An aspartate sits midway along an acidic strand of the target, a DUF4382 domain-containing protein from Roseivirga, with further carboxylates on either side. Neighbouring strands add hydrophobic and polar side chains, and the binder, a 118-residue nanobody, lies across this mixed surface. Nothing here has been assayed: the structures and all effects on binding are a model's predictions.

Target sequence: MKKLILSTFALLLVLSCSDEPAPFEAYPQTHDIRFTIEASDKRGSEIDLDIEGDNLDISWRSSSNDNLPLDISYPNTTVAYLTIATINYRDLSEVQVGVPFEPYTIKMTIRVDDEIVESKEVTISESGQVDFVNYSFQ

Starting nanobody: QVKLEESGGGLVQAGGSLRLSCAASGRWAVLNSYGWFRQTPGKERELVAAIHLLLDITHYADSVKGRFTISRDNAKSTVYLQMNSLKPEDTAVYYCAAGRRRRTYDYWGPGTQVTVSS

This is the structural model for those sequences.
Amino acid sequence: MKKLILSTFALLLVLSCSDEPAPFEAYPQTHDIRFTIEASDKRGSEIDLDIEGDNLDISWRSSSNDNLPLDISYPNTTVAYLTIATINYRDLSEVQVGVPFEPYTIKMTIRVDDEIVESKEVTISESGQVDFVNYSFQ
Amino acid sequence: QVKLEESGGGLVQAGGSLRLSCAASGRWAVLNSYGWFRQTPGKERELVAAIHLLLDITHYADSVKGRFTISRDNAKSTVYLQMNSLKPEDTAVYYCAAGRRRRTYDYWGPGTQVTVSS
């Protein structure tokens, strides 16, 4: 008669010696990344978006000056530890002789999995003014 | 167009200190990666120190560890190299370099001479 072999369940003892996560060990991760720019006025602009890290280099550059409002998403994007998402903005408002520059506001927002991870509201007060917002996956 | 300009070079006696500054202007898009390089005649440029402005990660060549410190001034978009305990072998032209991607340096300053006398 064949002997019955009893299956043994391995007891996995997990001992945590740290209260802090080990962030590089939690990567790679997959996220939905979304870039938005809202503006208080319709202005010409130049926009550059980046998601860069190990084995990832996504970029998007505006091809015209009519880009506001901006809403661009990168779903199911696999990121390594310390990957960086960036919005770069440059004002390209028309310059007219004898017309003072009229200030306006923009709001640049980076969302990861529908959660705001970075947001910046900026007053654009001179022609060609630049600004940016960054987020790093840590 | 991006323009980098170094300052703070000069002549100093061995054991002395200098602080180099790198000012960036004409930036359209943010530059996160900065490096100080140095070059002596007849040799290739070598990386001395690097900083990533968003990640606050620094790197130093073994020959300068403990003597040189790279830092930044967020308010002025300026990167510094504090050089202490200078040695004659630190004599070189020092270049600031910057880029949008980590470990990539697309923009270079004209360089500043550092001379360390015995």

Numbering is sequential along each chain and follows no antibody scheme. In CDR1 of the starting binder, W28 rests against target E46, I47, D48, N88, Y89 and R90. In CDR2, L54 and L55 cover the patch around target I84. In CDR3, R100 and R101 pair with the central aspartate, target D50, while R102 and R103 reach target E52 and D54. Each variant is made from, and compared with, the best design so far, called the parent.

## Variant 1: CDR1 and CDR3 together

With R27->K/A29->S/R100->V/R101->Y, predicted binding comes out much weaker than for the parent. In the parent, binder R100 forms salt bridges with target D48 and D50, and R101 with D50 and D57. Binder A29 leans on target N88, and R27 has no lasting partner. The variant cannot be placed reliably, so its contacts are unknown. Removing positive charge opposite an acidic strand is a plausible cause, but no mutation is isolated.

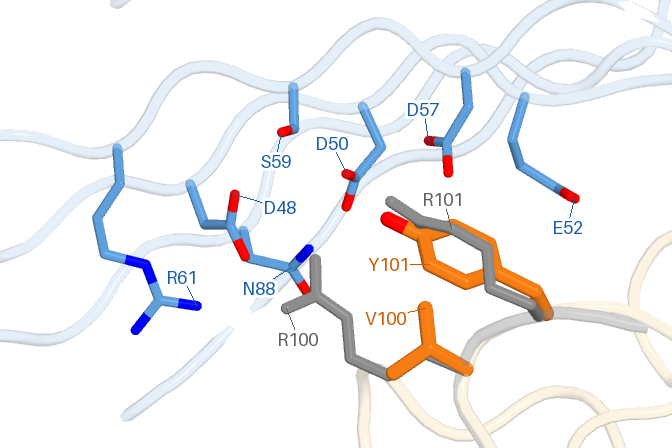
R101->Y and R100->V laid onto the parent's pose near target D48, D50, E52 and D57, with old side chains gray, new ones orange and target residues blue. Throughout, dashed lines are the polar contacts of just the one model drawn; the text goes by what most predictions agree on, which may be fewer bonds.

## Variant 2: phenylalanine at 28

With W28->F, the binder is expected to bind more tightly. The phenyl ring meets the same target residues as the indole, E46 to D48 and N88 to R90. Elsewhere, binder A29 leaves target N88, and binder R103 loses its salt bridge to D54. The smaller ring may fit more easily, though the contacts do not explain the gain. This variant becomes the parent.

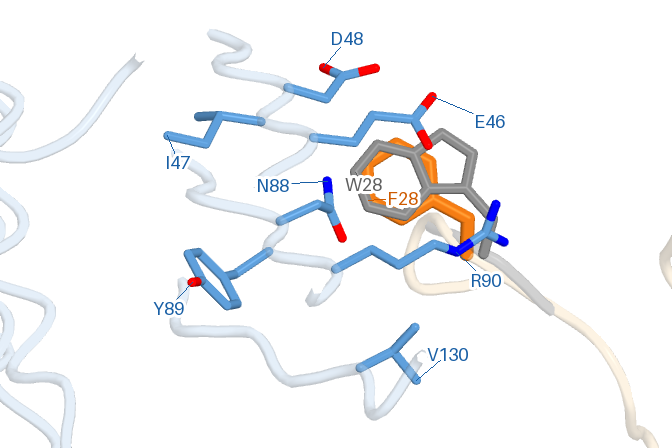
W28->F among target E46, I47, D48, N88, Y89 and R90.

## Variant 3: tyrosine at 28

With the parent as the baseline, F28->Y sharply lowers predicted affinity. The tyrosine gives up the packing that phenylalanine makes and only grazes target V130. Binder V30 also loses its backbone hydrogen bond to target N88, and added packing in CDR3 does not compensate. Since the larger tryptophan fits here, the likely difficulty is the hydroxyl at the ring's tip, which needs both room and a polar partner.

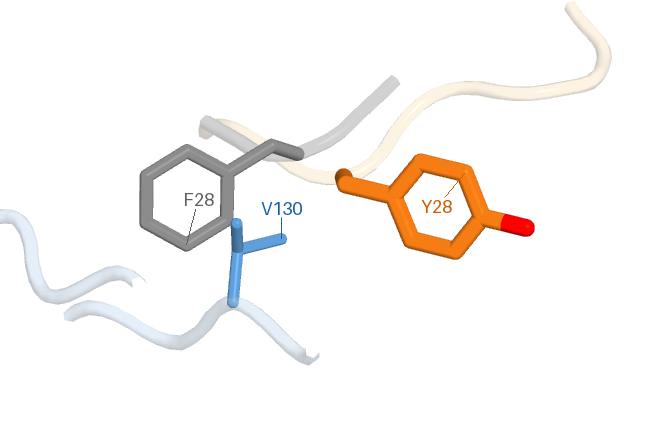
F28->Y near target V130, with the parent laid onto the variant's pose.

## Variant 4: CDR2 and CDR3 together

With L54->I/L55->M/R101->T/R102->N, computed binding comes out far weaker than for the parent. The parent's leucines together cover target L82, I84, N134 and S136, and its R101 and R102 pair with target D50, E52 and D57. No dependable pose emerges for the variant. It alters hydrophobic shape and removes charge at once, and either could be responsible.

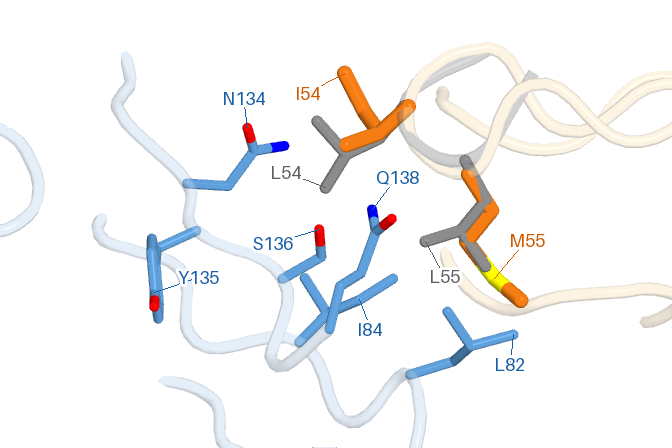
L54->I and L55->M laid onto the parent's pose beside target L82, I84, N134 and S136.

## Variant 5: leucine at 30

With V30->L, the binder is expected to bind much less tightly. Valine touches target F132 and makes a backbone hydrogen bond to N88. Leucine keeps the F132 contact but lacks that bond, and binder F28 comes away from target E46, I47 and D48. The longer side chain probably displaces CDR1, so that a modest change in size disturbs a nearby ring.

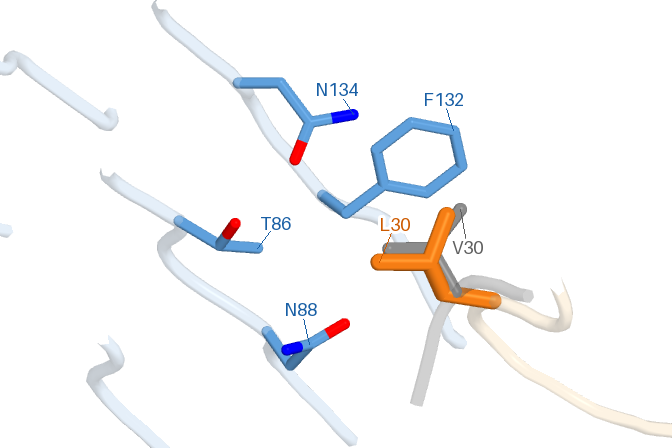
V30->L beside target T86, N88, F132 and N134.

## Variant 6: all three loops

Relative to the parent, F28->V/L54->K/R100->N/R102->I greatly lowers modelled affinity. The binder gives up its ring beside target N88, a leucine on I84, and arginines that pair with D48, D50 and E52. With no trustworthy pose and every loop altered, the loss cannot be assigned to any one mutation.

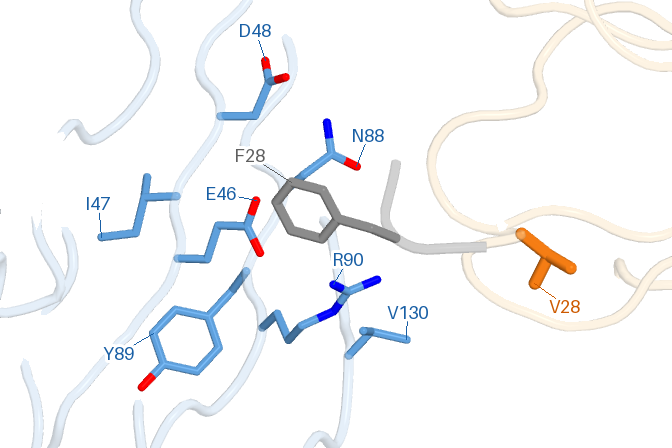
F28->V laid onto the parent's pose among target E46, D48, N88, Y89 and R90.

## Variant 7: threonine at 101

With R101->T, predicted binding comes out much weaker than for the parent. Arginine forms salt bridges with target D50 and D57 and lies against E52, whereas threonine simply rests on D50 and E52. Binder R102 and R103 gain hydrogen bonds, but F28 loses touch with target D48. In this setting, neutral packing appears to be a poor substitute for charge pairing.

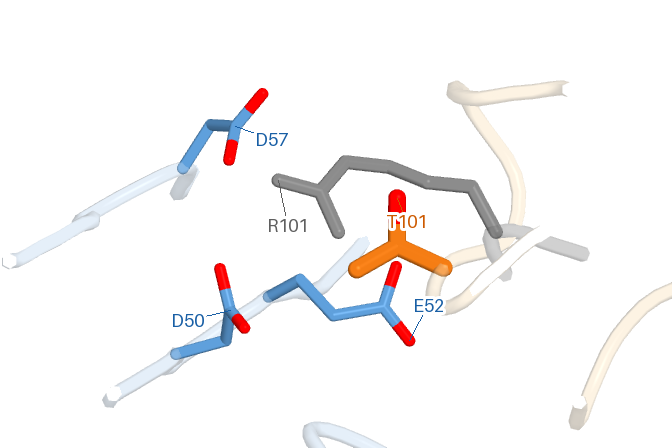
R101->T facing target D50, E52 and D57.

## Variant 8: phenylalanine at 54

With L54->F, the binder is expected to bind less tightly. The ring retains leucine's contacts with target I84, N134 and S136 and adds Y135, while binder R103 regains its salt bridge to target D54. These additions do not account for the decline, a reminder that a broader interface need not be a better fit.

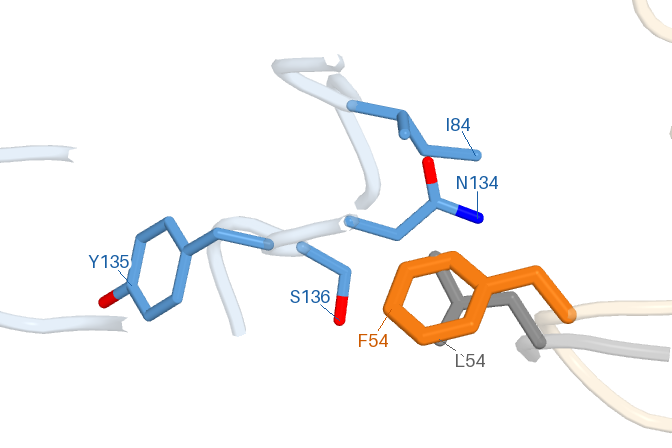
L54->F against target I84, N134, Y135 and S136.

## Variant 9: arginine at 32

Against the parent, N32->R steeply lowers predicted affinity. Asparagine only brushes target N134. Arginine lies along target I84, hydrogen-bonds to T86 and forms a salt bridge with D50, but binder R101 loses its own bridge to that aspartate. The new charge seems to compete for a partner already engaged, and may be costly to desolvate beside I84.

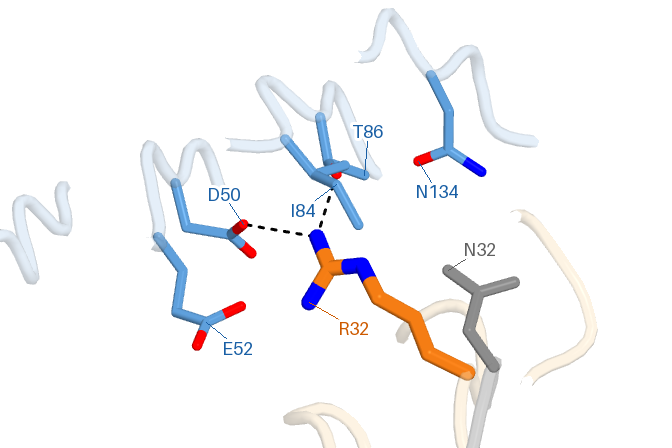
N32->R near target D50, I84, T86 and N134.

## Variant 10: valine at 55

With L55->V, modelled binding comes out far weaker than for the parent. Valine still touches target L82 and I84, and binder H52 and I57 now join it on that patch. In CDR1, however, F28 loses target E46, I47 and D48. One reading is that the binder leans in to keep the shorter side chain in contact, at the ring's expense.

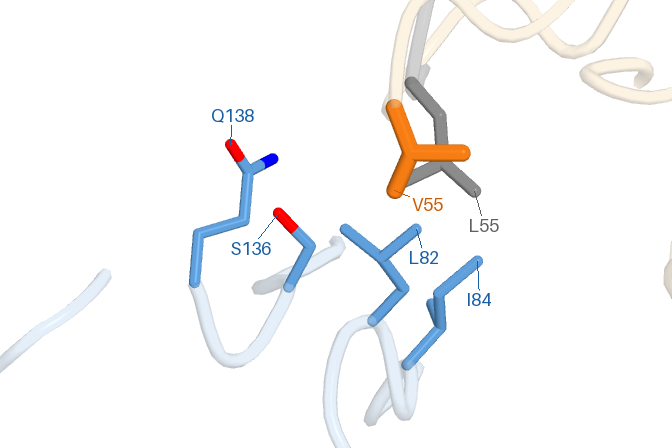
L55->V beside target L82 and I84.

## Variant 11: tyrosine at 102

With R102->Y, the binder is expected to bind far less tightly. Arginine pairs with target E52 and hydrogen-bonds to the backbone of L82, and this mutation alone leaves the binder without a convincing pose. A stiff, neutral ring presumably cannot reproduce the reach and charge of arginine.

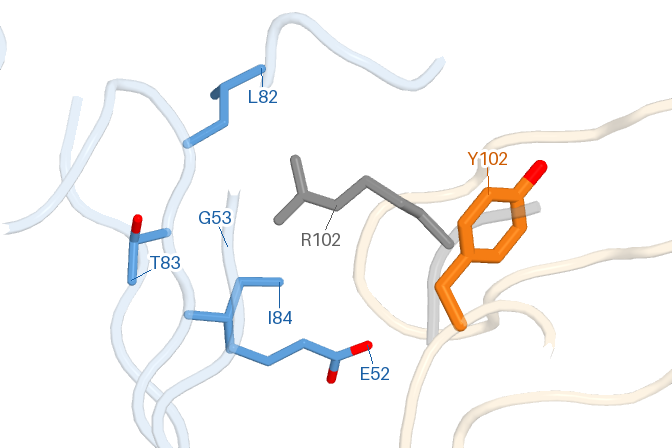
R102->Y near target E52, G53 and L82.

## Variant 12: tyrosine at 32

With the parent as the baseline, N32->Y raises predicted affinity. Where asparagine scarcely reaches target N134, tyrosine lies against I84 and N134 and hydrogen-bonds to T86 and N134. It engages much the same surface as arginine at this position, yet leaves target D50 to binder R101, which may explain the difference. The new parent carries F28 and Y32.

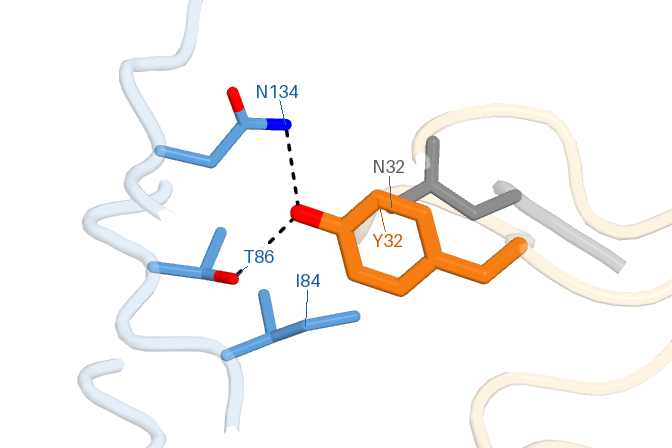
N32->Y beside target I84, T86 and N134.

## Variant 13: threonine at 101 alongside Y32

With R101->T, computed binding comes out much weaker than for the new parent. The salt bridges to target D50 and D57 vanish, leaving threonine against E52. The pose shifts, with binder F28 losing target I47 and Y89, and binder L54 losing N134. The arginine thus appears to help position the other loops in this parent.

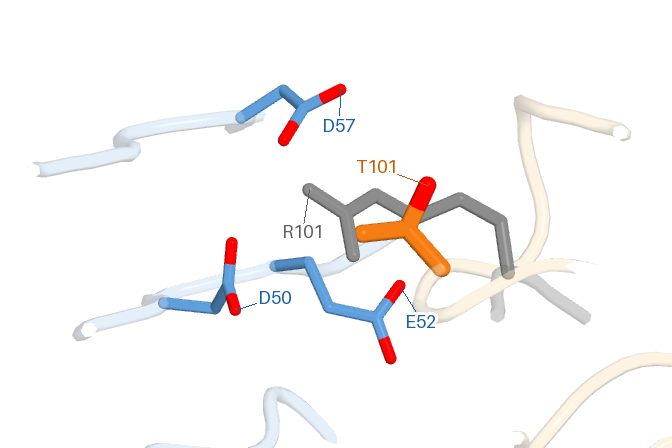
R101->T beside target D50, E52 and D57.

## Variant 14: position 57 and CDR3

With I57->N/R100->A/R102->K/R103->P, the binder is expected to bind much less tightly. In the parent, binder R100 pairs with target D48 and R102 with E52, while I57 skims target L82 and R103 has no steady partner. The variant has no reliable placement. Lost arginine interactions and a loop constrained by proline are both possible causes.

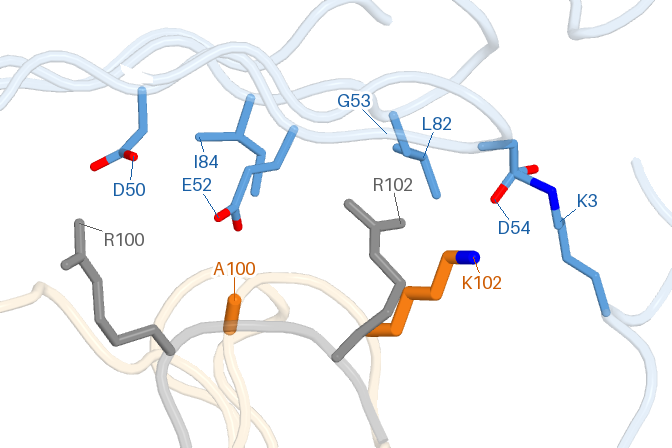
R102->K and R100->A near target D50, E52, D54 and L82.

## Variant 15: CDR1 and position 101

Compared with the parent, F28->W/A29->P/Y32->N/R101->T raises predicted affinity. Binder W28 keeps phenylalanine's contacts, reaches target V130 and hydrogen-bonds to E46. Binder P29 trades alanine's glancing contact with target N88 for equally light ones with D48 and R61, and N32 surrenders tyrosine's packing and hydrogen bonds. Binder T101 lacks the salt bridges but fits against target D50, E52 and D57, hydrogen-bonding to D57.

The pose also shifts. Binder R27 gains a salt bridge to target E126 and H52 a hydrogen bond to target E52, while binder V30 exchanges its F132 contact and backbone hydrogen bond for packing on N88. Proline may shape CDR1 for a pose that accommodates T101, a mutation strongly unfavourable on its own, but only the combination can be credited. All four mutations are kept.

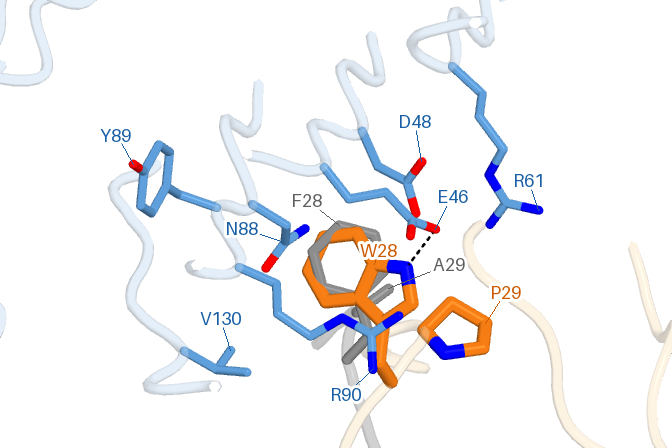
F28->W and A29->P among target E46, D48, R61, N88 and V130.

## What the predictions favour

Variant 15 is the best design overall, with a confidently modelled interface and predicted binding far stronger than at the start. Because positions 28 and 32 revert, its net change is just A29->P/R101->T.

Final nanobody: QVKLEESGGGLVQAGGSLRLSCAASGRWPVLNSYGWFRQTPGKERELVAAIHLLLDITHYADSVKGRFTISRDNAKSTVYLQMNSLKPEDTAVYYCAAGRTRRTYDYWGPGTQVTVSS

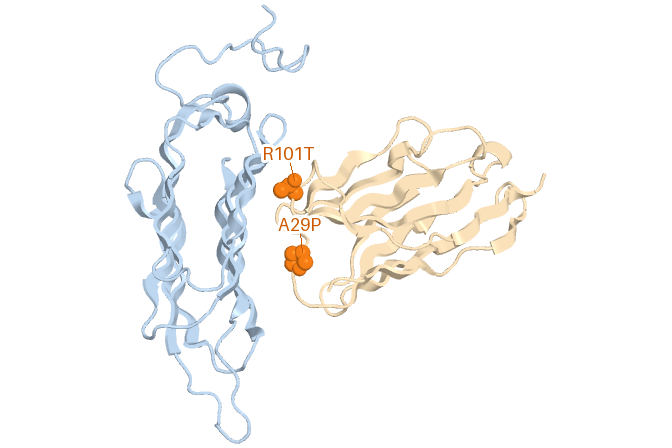
The final complex, with the target pale blue, the binder pale orange and the side chains changed by A29->P/R101->T as orange spheres.

The predictions favour tryptophan or phenylalanine at binder position 28, seated against target E46 to D48 and N88 to R90. They prefer valine at 30, and leucines at 54 and 55 over target I84. Along the acidic strand they favour arginine at binder 102 and probably at 100, which is never mutated alone.

Other preferences depend on context. Binder position 101 does best with arginine, except in the shifted pose where threonine accompanies W28, P29 and N32. Tyrosine at 32 helps alongside F28 and R101, although the final design does without it. The changes to avoid are tyrosine at 28, leucine at 30, phenylalanine at 54, valine at 55, a competing arginine at 32, and the removal of several CDR3 arginines at once.